Student: The target is a DUF559 domain-containing protein from Rathayibacter: MRVALVLAGVSGIEANVEIFHAGAFLGRVDLCIPSVRVIVEYHGDYHRVERDRWRRDRARIGRLRAAGYVVIELTGDDLADLPSVVAQVHAAIRR

The starting nanobody, numbered sequentially like the target, is: QVQLQESGGGLVQAGGSLRVSCAASGRPSFVILMAWFRQAPGKEREFLAAMFGGGRAYYGDSVRGRFTISRDYAKNSVDLQLDGLRPEDTAVYYCAALVVELDDDSPDFKLYWGQGTQVTVSS

This is the structural model for those sequences.
Amino acid sequence: MRVALVLAGVSGIEANVEIFHAGAFLGRVDLCIPSVRVIVEYHGDYHRVERDRWRRDRARIGRLRAAGYVVIELTGDDLADLPSVVAQVHAAIRR
Amino acid sequence: QVQLQESGGGLVQAGGSLRVSCAASGRPSFVILMAWFRQAPGKEREFLAAMFGGGRAYYGDSVRGRFTISRDYAKNSVDLQLDGLRPEDTAVYYCAALVVELDDDSPDFKLYWGQGTQVTVSS
Repeated sequence: MRVALVLAGVSGIEANVEIFHAGAFLGRVDLCIPSVRVIVEYHGDYHRVERDRWRRDRARIGRLRAAGYVVIELTGDDLADLPSVVAQVHAAIRR
Repeated sequence: QVQLQESGGGLVQAGGSLRVSCAASGRPSFVILMAWFRQAPGKEREFLAAMFGGGRAYYGDSVRGRFTISRDYAKNSVDLQLDGLRPEDTAVYYCAALVVELDDDSPDFKLYWGQGTQVTVSS
């Protein structure tokens, strides 16, 4: 599913998609851009999630990163400071 | 490059409504999210609302229940409906887009801003 502002010629965006690597299920993610191996996850009010849910999320994210995906995690605080998000992503991609 | 153009601002009486729109144009890009901010003179820029790539909407606490973000697929725009306006809502309203662009098969994350549209609420 695309955002309304996706410009002409952009494709390969998948929403609410299951990710597999070498036949193993790694997790379901909010958005995936397979051509550049980017995953975007929005975590709403994460400070109120249960400990078990938090642990499962960390393990899932860890598996996705180990499979070579750049995983961008956005929280409500990140939405207020988008330039900081961009800077963090640039630093992660350079590695 | 991506260009963002806001429209729909103006002068309105307290209690009134306005709809501001943000249209995107330019190079093909994958839009991760579109967001609305505002900034009044002498204040820091304030987050209002965002539309995430899958259609999910998020709102800042100060405007929850009064402002509504939505997509207009026909106009390729993200709109913010401003209801129950108060003089303290007077500000320049800015659109931002966080996008992914491919430069030589490498992803690059960029943040674009519009020029802003003035909303003035009279008492």

Tutor: Every structure and outcome here is a computed view of the interface, not a laboratory measurement.

Student: Is the Phe109Tyr candidate expected to keep, gain or lose binding?

Tutor: It is expected to lose binding. Phe109, in the binder's CDR3, rests against target Val38, Ile72, Val89 and Ile93, with a backbone hydrogen bond to His90. Tyrosine yields no reliable pose, perhaps because this greasy patch has neither room nor a partner for its hydroxyl.

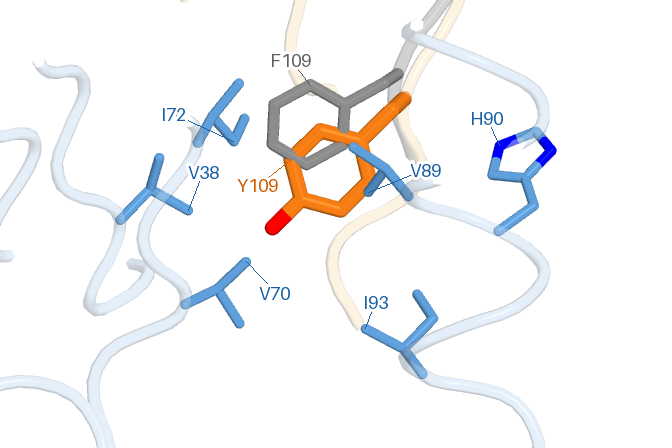
Phe109Tyr near target Val38, Ile72, Val89 and Ile93, with the old side chain gray, the new orange and target residues blue. Throughout, dashed lines are the polar contacts of just the one model drawn; the discussion ignores those that don't recur across predictions.

Student: Is the binder predicted to be weaker or stronger with Pro28Met?

Tutor: Neither. Pro28 in CDR1 only grazes target Leu7, and methionine finds no lasting partner. The pose shifts and binder Phe30 reaches target Gly12, to no net benefit.

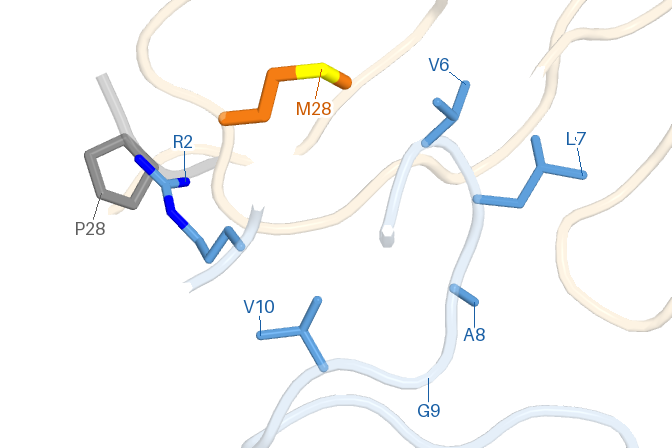
Pro28Met near target Val6, Leu7 and Val10.

Student: Does Tyr58Phe hurt or help predicted binding?

Tutor: It does neither. Both rings at this CDR2 position lie against target Tyr42 and Leu79, despite a shifted pose, so the hydroxyl seems dispensable.

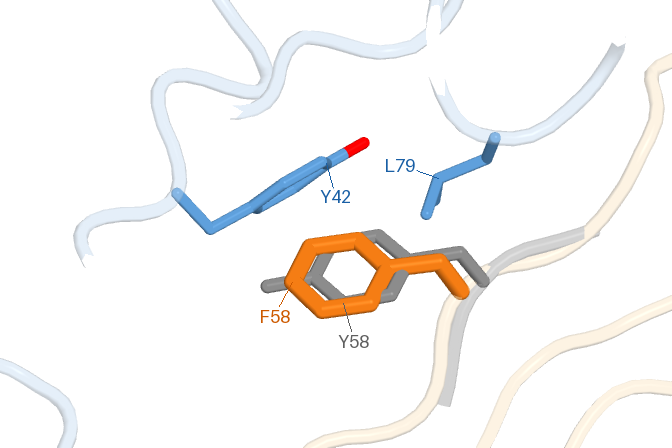
Tyr58Phe beside target Tyr42 and Leu79.

Student: Is Asp108Gly tolerated without loss of predicted affinity?

Tutor: Yes, with little change. CDR3 gives up a hydrogen bond to target His90, which glycine merely brushes. As the pose moves, the binder picks up target Val6, Gly12 and Gly76, which may compensate.

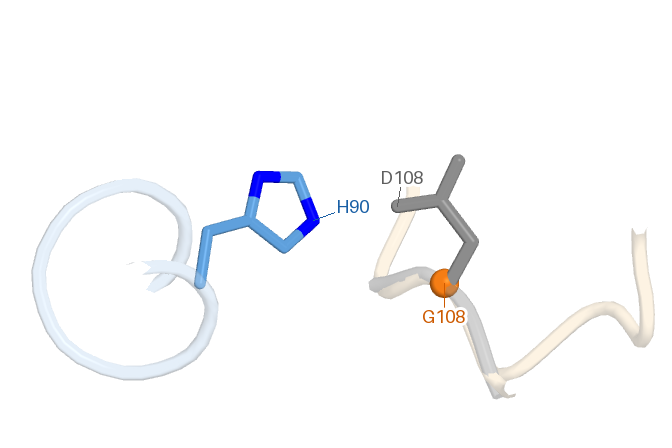
Asp108Gly beside target His90.

Student: Tell me plainly whether Gly54Asp helps or harms modelled binding.

Tutor: Neither, really. Gly54 in CDR2 hardly reaches target Leu31, whereas aspartate meets both Leu31 and Ala15, and binder Phe109 adds target Val70. A charged group probably earns little against such nonpolar neighbours.

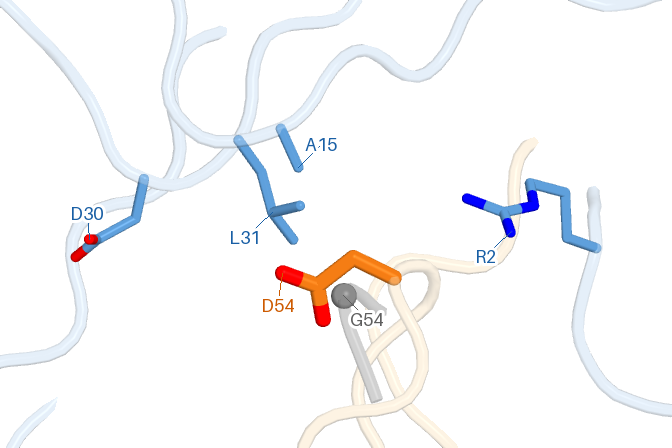
Gly54Asp near target Ala15 and Leu31.

Student: How would Leu111His change predicted engagement with the target?

Tutor: It weakens it. Leu111 in CDR3 sits against target Leu82 and Pro83. Histidine touches Pro83 and Val86 but leaves Leu82, as does the binder's framework Phe37. Binder Arg56 gains target Tyr42, but a polar ring seems a poor cover for this hydrophobic stretch.

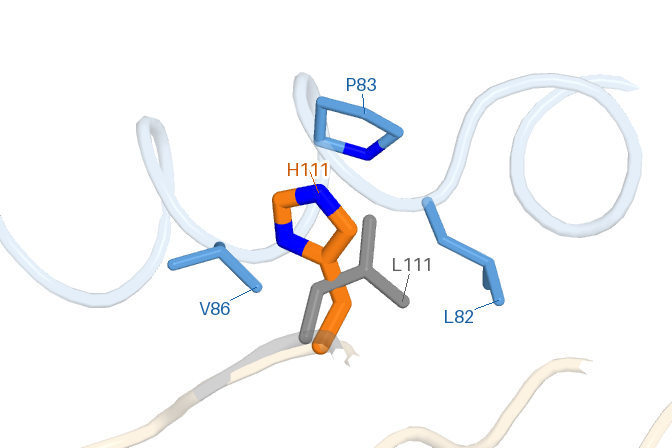
Leu111His near target Leu82, Pro83 and Val86.

Student: Should Tyr58His together with Phe109Ala keep, gain or lose binding?

Tutor: The pair is predicted to gain binding and becomes the current lead. His58 keeps target Tyr42 and Leu79, adds Gly76 and hydrogen-bonds to Tyr42. Ala109 rests on target Val89 and His90, giving up Val38, Ile72, Ile93 and the backbone bond. In the shifted pose, binder Arg56 also bonds to target Tyr42's backbone. A smaller residue at 109 may let the binder settle differently, but neither edit can be credited alone.

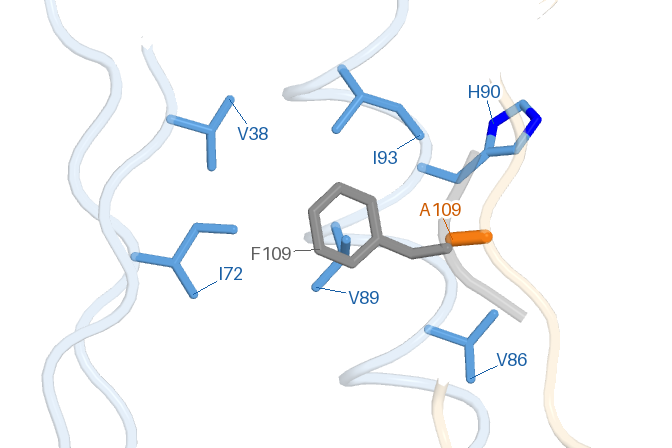
Phe109Ala near target Val38, Ile72, Val89, His90 and Ile93.

Student: Weaker or stronger in the prediction: the current lead with Val31Leu?

Tutor: About the same. Val31 in CDR1 lies along target Leu5, Val6 and Leu7. Leucine keeps both leucines and drops Val6, a hydrophobic swap that seems to matter little.

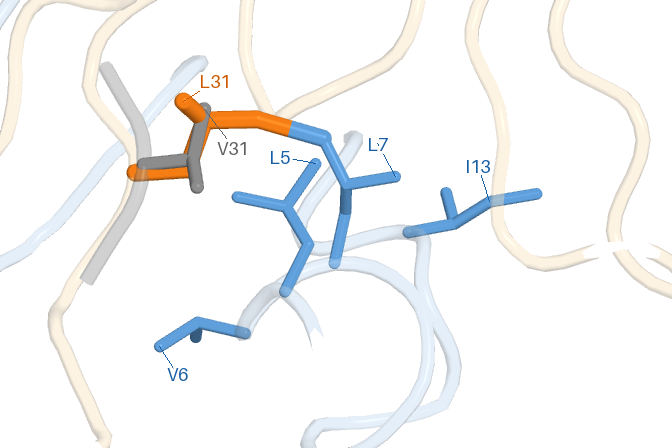
Val31Leu beside target Leu5, Val6 and Leu7.

Student: Say whether Asp108Leu is expected to hurt or help binding.

Tutor: Neither. Leucine loses the hydrogen bond to target His90 and only skims His90, Ile93 and Arg94, while binder contacts with target Leu5 and Ile33 lapse. Since glycine is also tolerated, that bond looks optional.

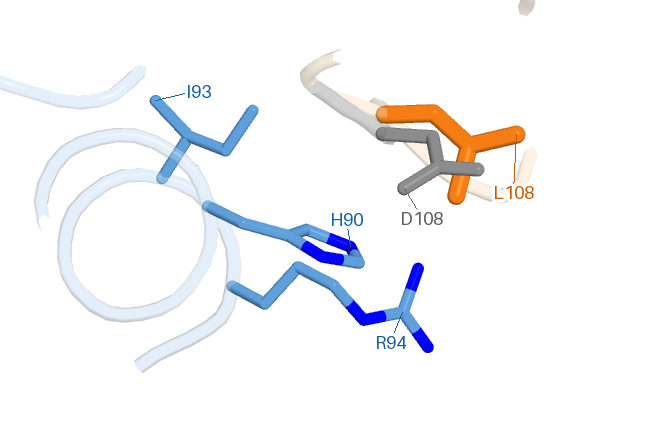
Asp108Leu near target His90, Ile93 and Arg94.

Student: Is Leu98Arg tolerated, as far as computed affinity goes?

Tutor: No, the predicted loss is large. Leu98 in CDR3 nestles against Val85 and Val86 on a target helix, and with arginine no dependable pose emerges. Burying a long, charged side chain against valines is probably too costly.

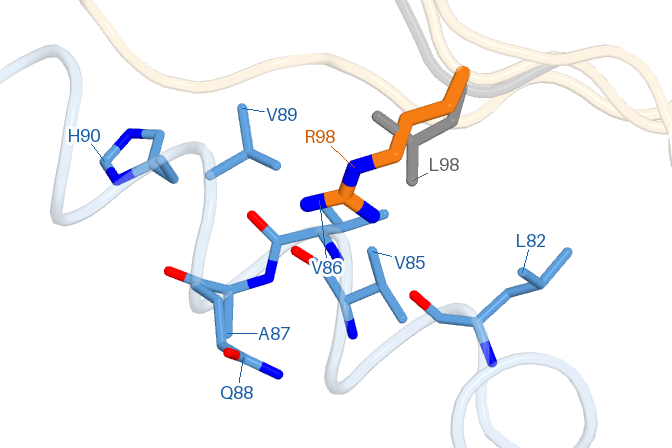
Leu98Arg laid onto the earlier pose, near target Leu82, Val85, Val86 and Val89.

Student: Does Leu111Lys help or harm predicted binding?

Tutor: It harms it severely. In the current lead, Leu111 covers target Leu82, Pro83 and Val86; lysine leaves the complex without a trustworthy pose. Together with histidine, this suggests the site wants a nonpolar side chain.

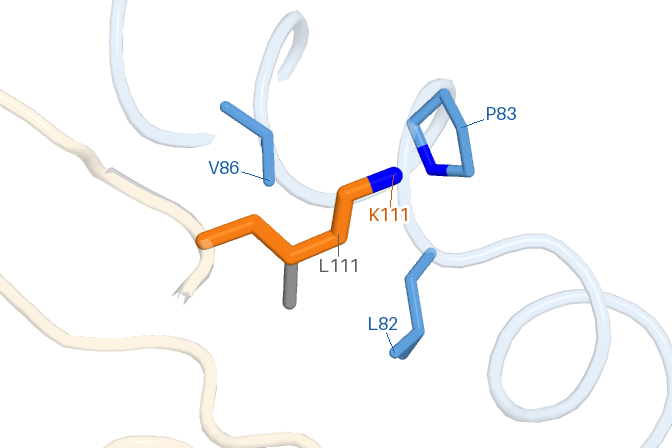
Leu111Lys near target Leu82, Pro83 and Val86.

Student: What would Arg56Asp do to modelled engagement?

Tutor: It leaves it essentially unchanged. Arg56 in CDR2 forms a salt bridge with target Asp30 and a hydrogen bond to Tyr42's backbone. Aspartate loses both and brings a like charge near Asp30, though it still touches Tyr42. The contacts don't explain this tolerance, but the salt bridge appears unnecessary.

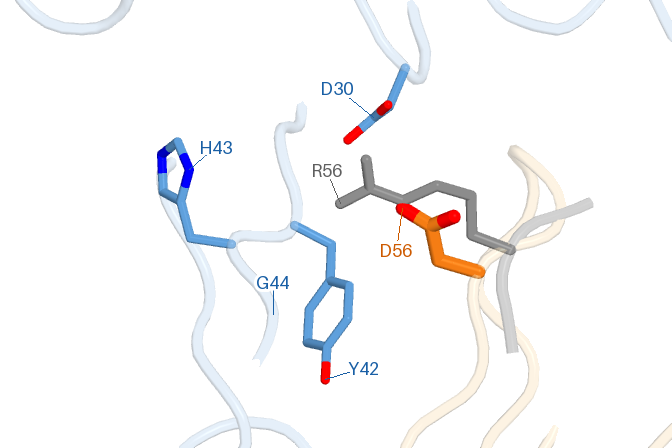
Arg56Asp near target Asp30 and Tyr42.

Student: Is the Gly53Leu candidate likely to keep, gain or lose binding?

Tutor: It is predicted to gain, and becomes the current lead. Gly53 in CDR2 scarcely reaches target Leu5, Ala15 and Leu31, while leucine presses against Leu7, Ala15 and Leu31, plausibly filling a hydrophobic gap. The pose shifts too: binder Ile32 and Val100 gain target Ile13, though Ile32 leaves target Val40.

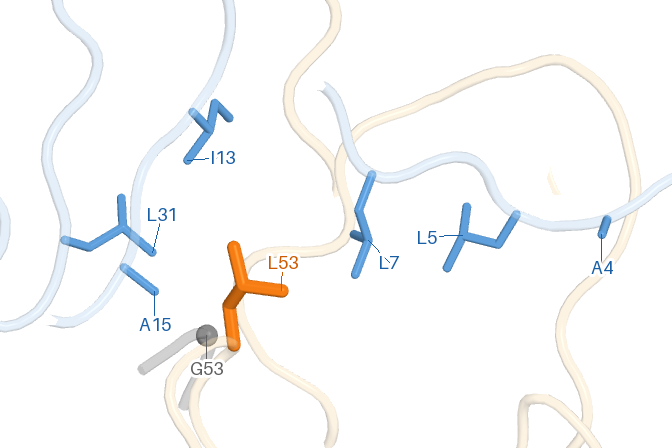
Gly53Leu near target Leu5, Leu7, Ala15 and Leu31.

Student: With Arg56Phe and Leu111Thr, is the binder predicted to be weaker or stronger?

Tutor: Much weaker. Phe56 leans on target Asp30 without the salt bridge or the Tyr42 contacts. Thr111 retains target Leu82 but loses Pro83 and Val86. The other edits at these positions make threonine the likelier cause, though this pair cannot separate them.

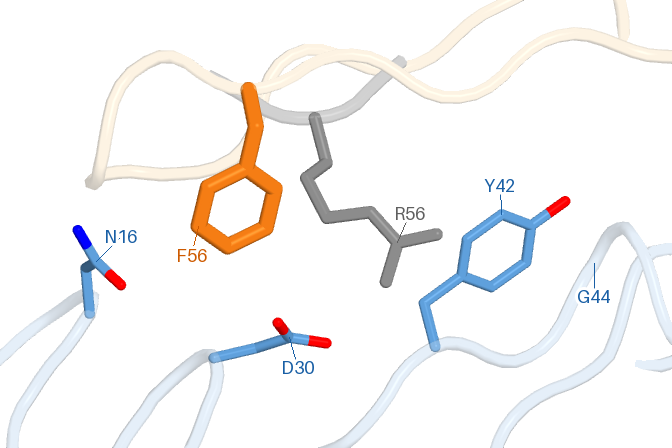
Arg56Phe near target Asp30 and Tyr42.

Student: Would Val100Ile hurt or help computed binding?

Tutor: It hurts greatly. Val100 in CDR3 touches target Ile13 and Ile33; isoleucine keeps only Ile33. The pose moves, and although binder Pro107 gains target Val36, CDR1 loses contacts with target Leu5 and Ile13. The fit may be too snug for an extra carbon.

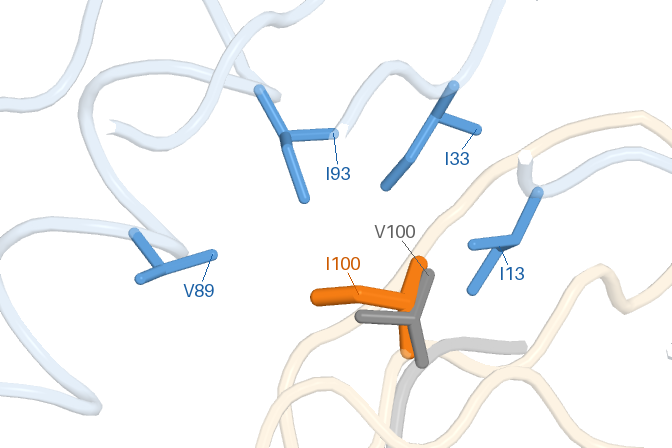
Val100Ile near target Ile13 and Ile33.

Student: Is Ala57Thr tolerated without an expected loss of affinity?

Tutor: Yes, expected affinity holds. Either residue at this CDR2 position only grazes target Tyr42, so the added hydroxyl probably has little to act on.

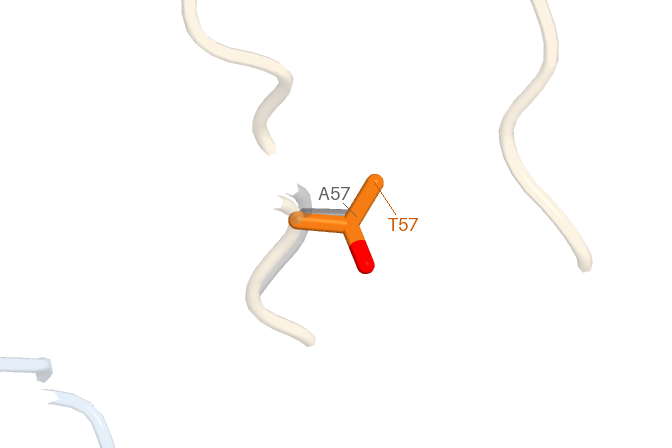
Ala57Thr, with no target residue close enough to be drawn.

Student: Plainly, do Ser29Gly and Ser106Asp together help or harm predicted binding?

Tutor: Neither, really. In CDR1, position 29 trades faint contact with target Leu5 and Val6 for faint contact with Arg2 and Ala4. In CDR3, Asp106 turns serine's hydrogen bond with target Arg94 into a salt bridge. Such pairs often add little when water competes for the charges.

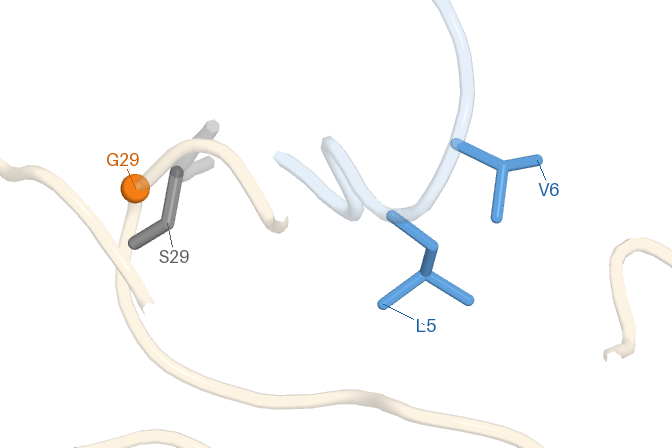
Ser29Gly near target Leu5 and Val6.

Student: How would Ser106Lys with Pro107Gly alter modelled engagement?

Tutor: Hardly at all. Lys106 lies along target Arg94 and hydrogen-bonds to the backbone of Arg95 instead. Gly107 loses proline's contact with target Ile93 but keeps the backbone bond to Arg94. With either charge accepted at 106 in these pairs, this part of the loop seems permissive.

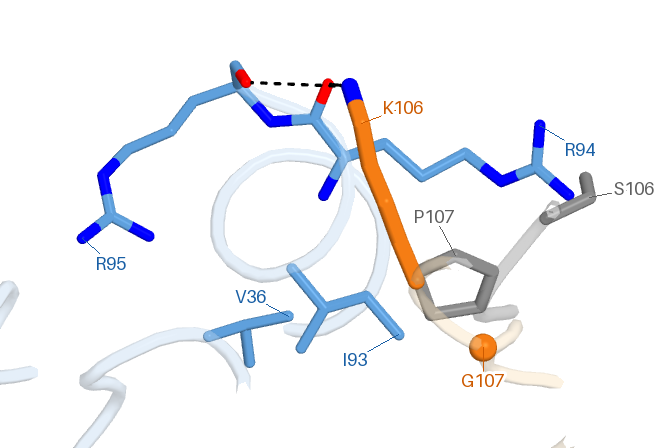
Ser106Lys and Pro107Gly near target Ile93, Arg94 and Arg95, with the old binder laid onto the new pose.

Student: Is Phe52Val expected to keep, gain or lose binding?

Tutor: It is expected to gain, and is carried forward. Phe52 in CDR2 contacts target Tyr42, Leu74 and Leu79, whereas valine meets Leu31 and Val40. The pose shifts: binder Ala50 takes up target Leu79 and binder Ile32 reaches target Val89, while contacts with target Leu5 and Ala15 fall away. Removing the ring may let the surfaces sit closer.

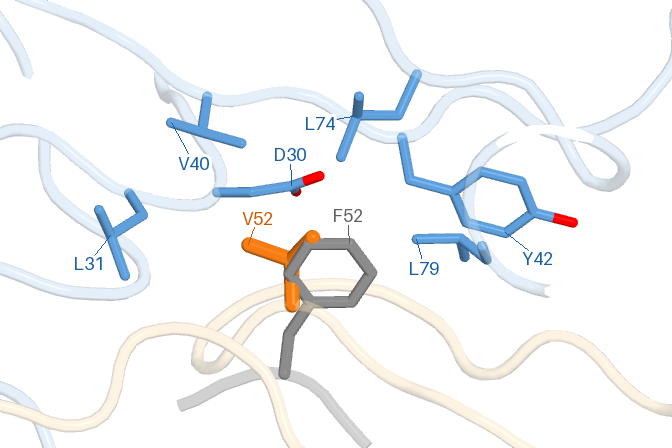
Phe52Val near target Leu31, Val40, Tyr42, Leu74 and Leu79.

Student: Which design comes out best overall?

Tutor: That one, carrying Phe52Val, Gly53Leu, Tyr58His and Phe109Ala. It is predicted to bind far better than the start, with a confidently modelled interface. Its sequence is: QVQLQESGGGLVQAGGSLRVSCAASGRPSFVILMAWFRQAPGKEREFLAAMVLGGRAHYGDSVRGRFTISRDYAKNSVDLQLDGLRPEDTAVYYCAALVVELDDDSPDAKLYWGQGTQVTVSS

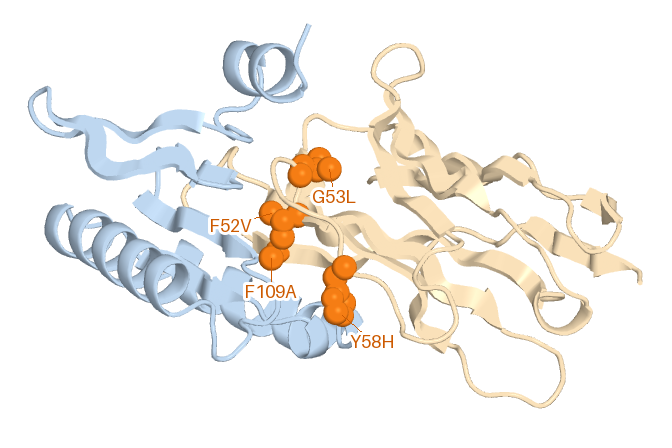
The whole final complex, with the target pale blue, the binder pale orange and side chains that differ from the start as orange spheres.

Student: What does this target want from a binder?

Tutor: The predictions favor a closely fitted hydrophobic surface. Binder Leu98 and Leu111, supported by framework Phe37 and Phe47, cover the target's helical stretch from Leu79 to Val86. Binder Phe30, Ile32, Val52 and Val100 meet the patch formed by target Ile13, Leu31, Ile33 and Val40.

Size seems to matter as much as greasiness. Valine is favored at 52 and 100, and leucine over glycine at 53, although Leu53 is not among the final pose's main contacts. Alanine at 109 is favored jointly with His58, which hydrogen-bonds to target Tyr42. The polar contacts at binder positions 56, 106 and 108 appear replaceable.

The predictions argue against arginine at 98, polar or charged side chains at 111, tyrosine at 109 and even the small step up to isoleucine at 100.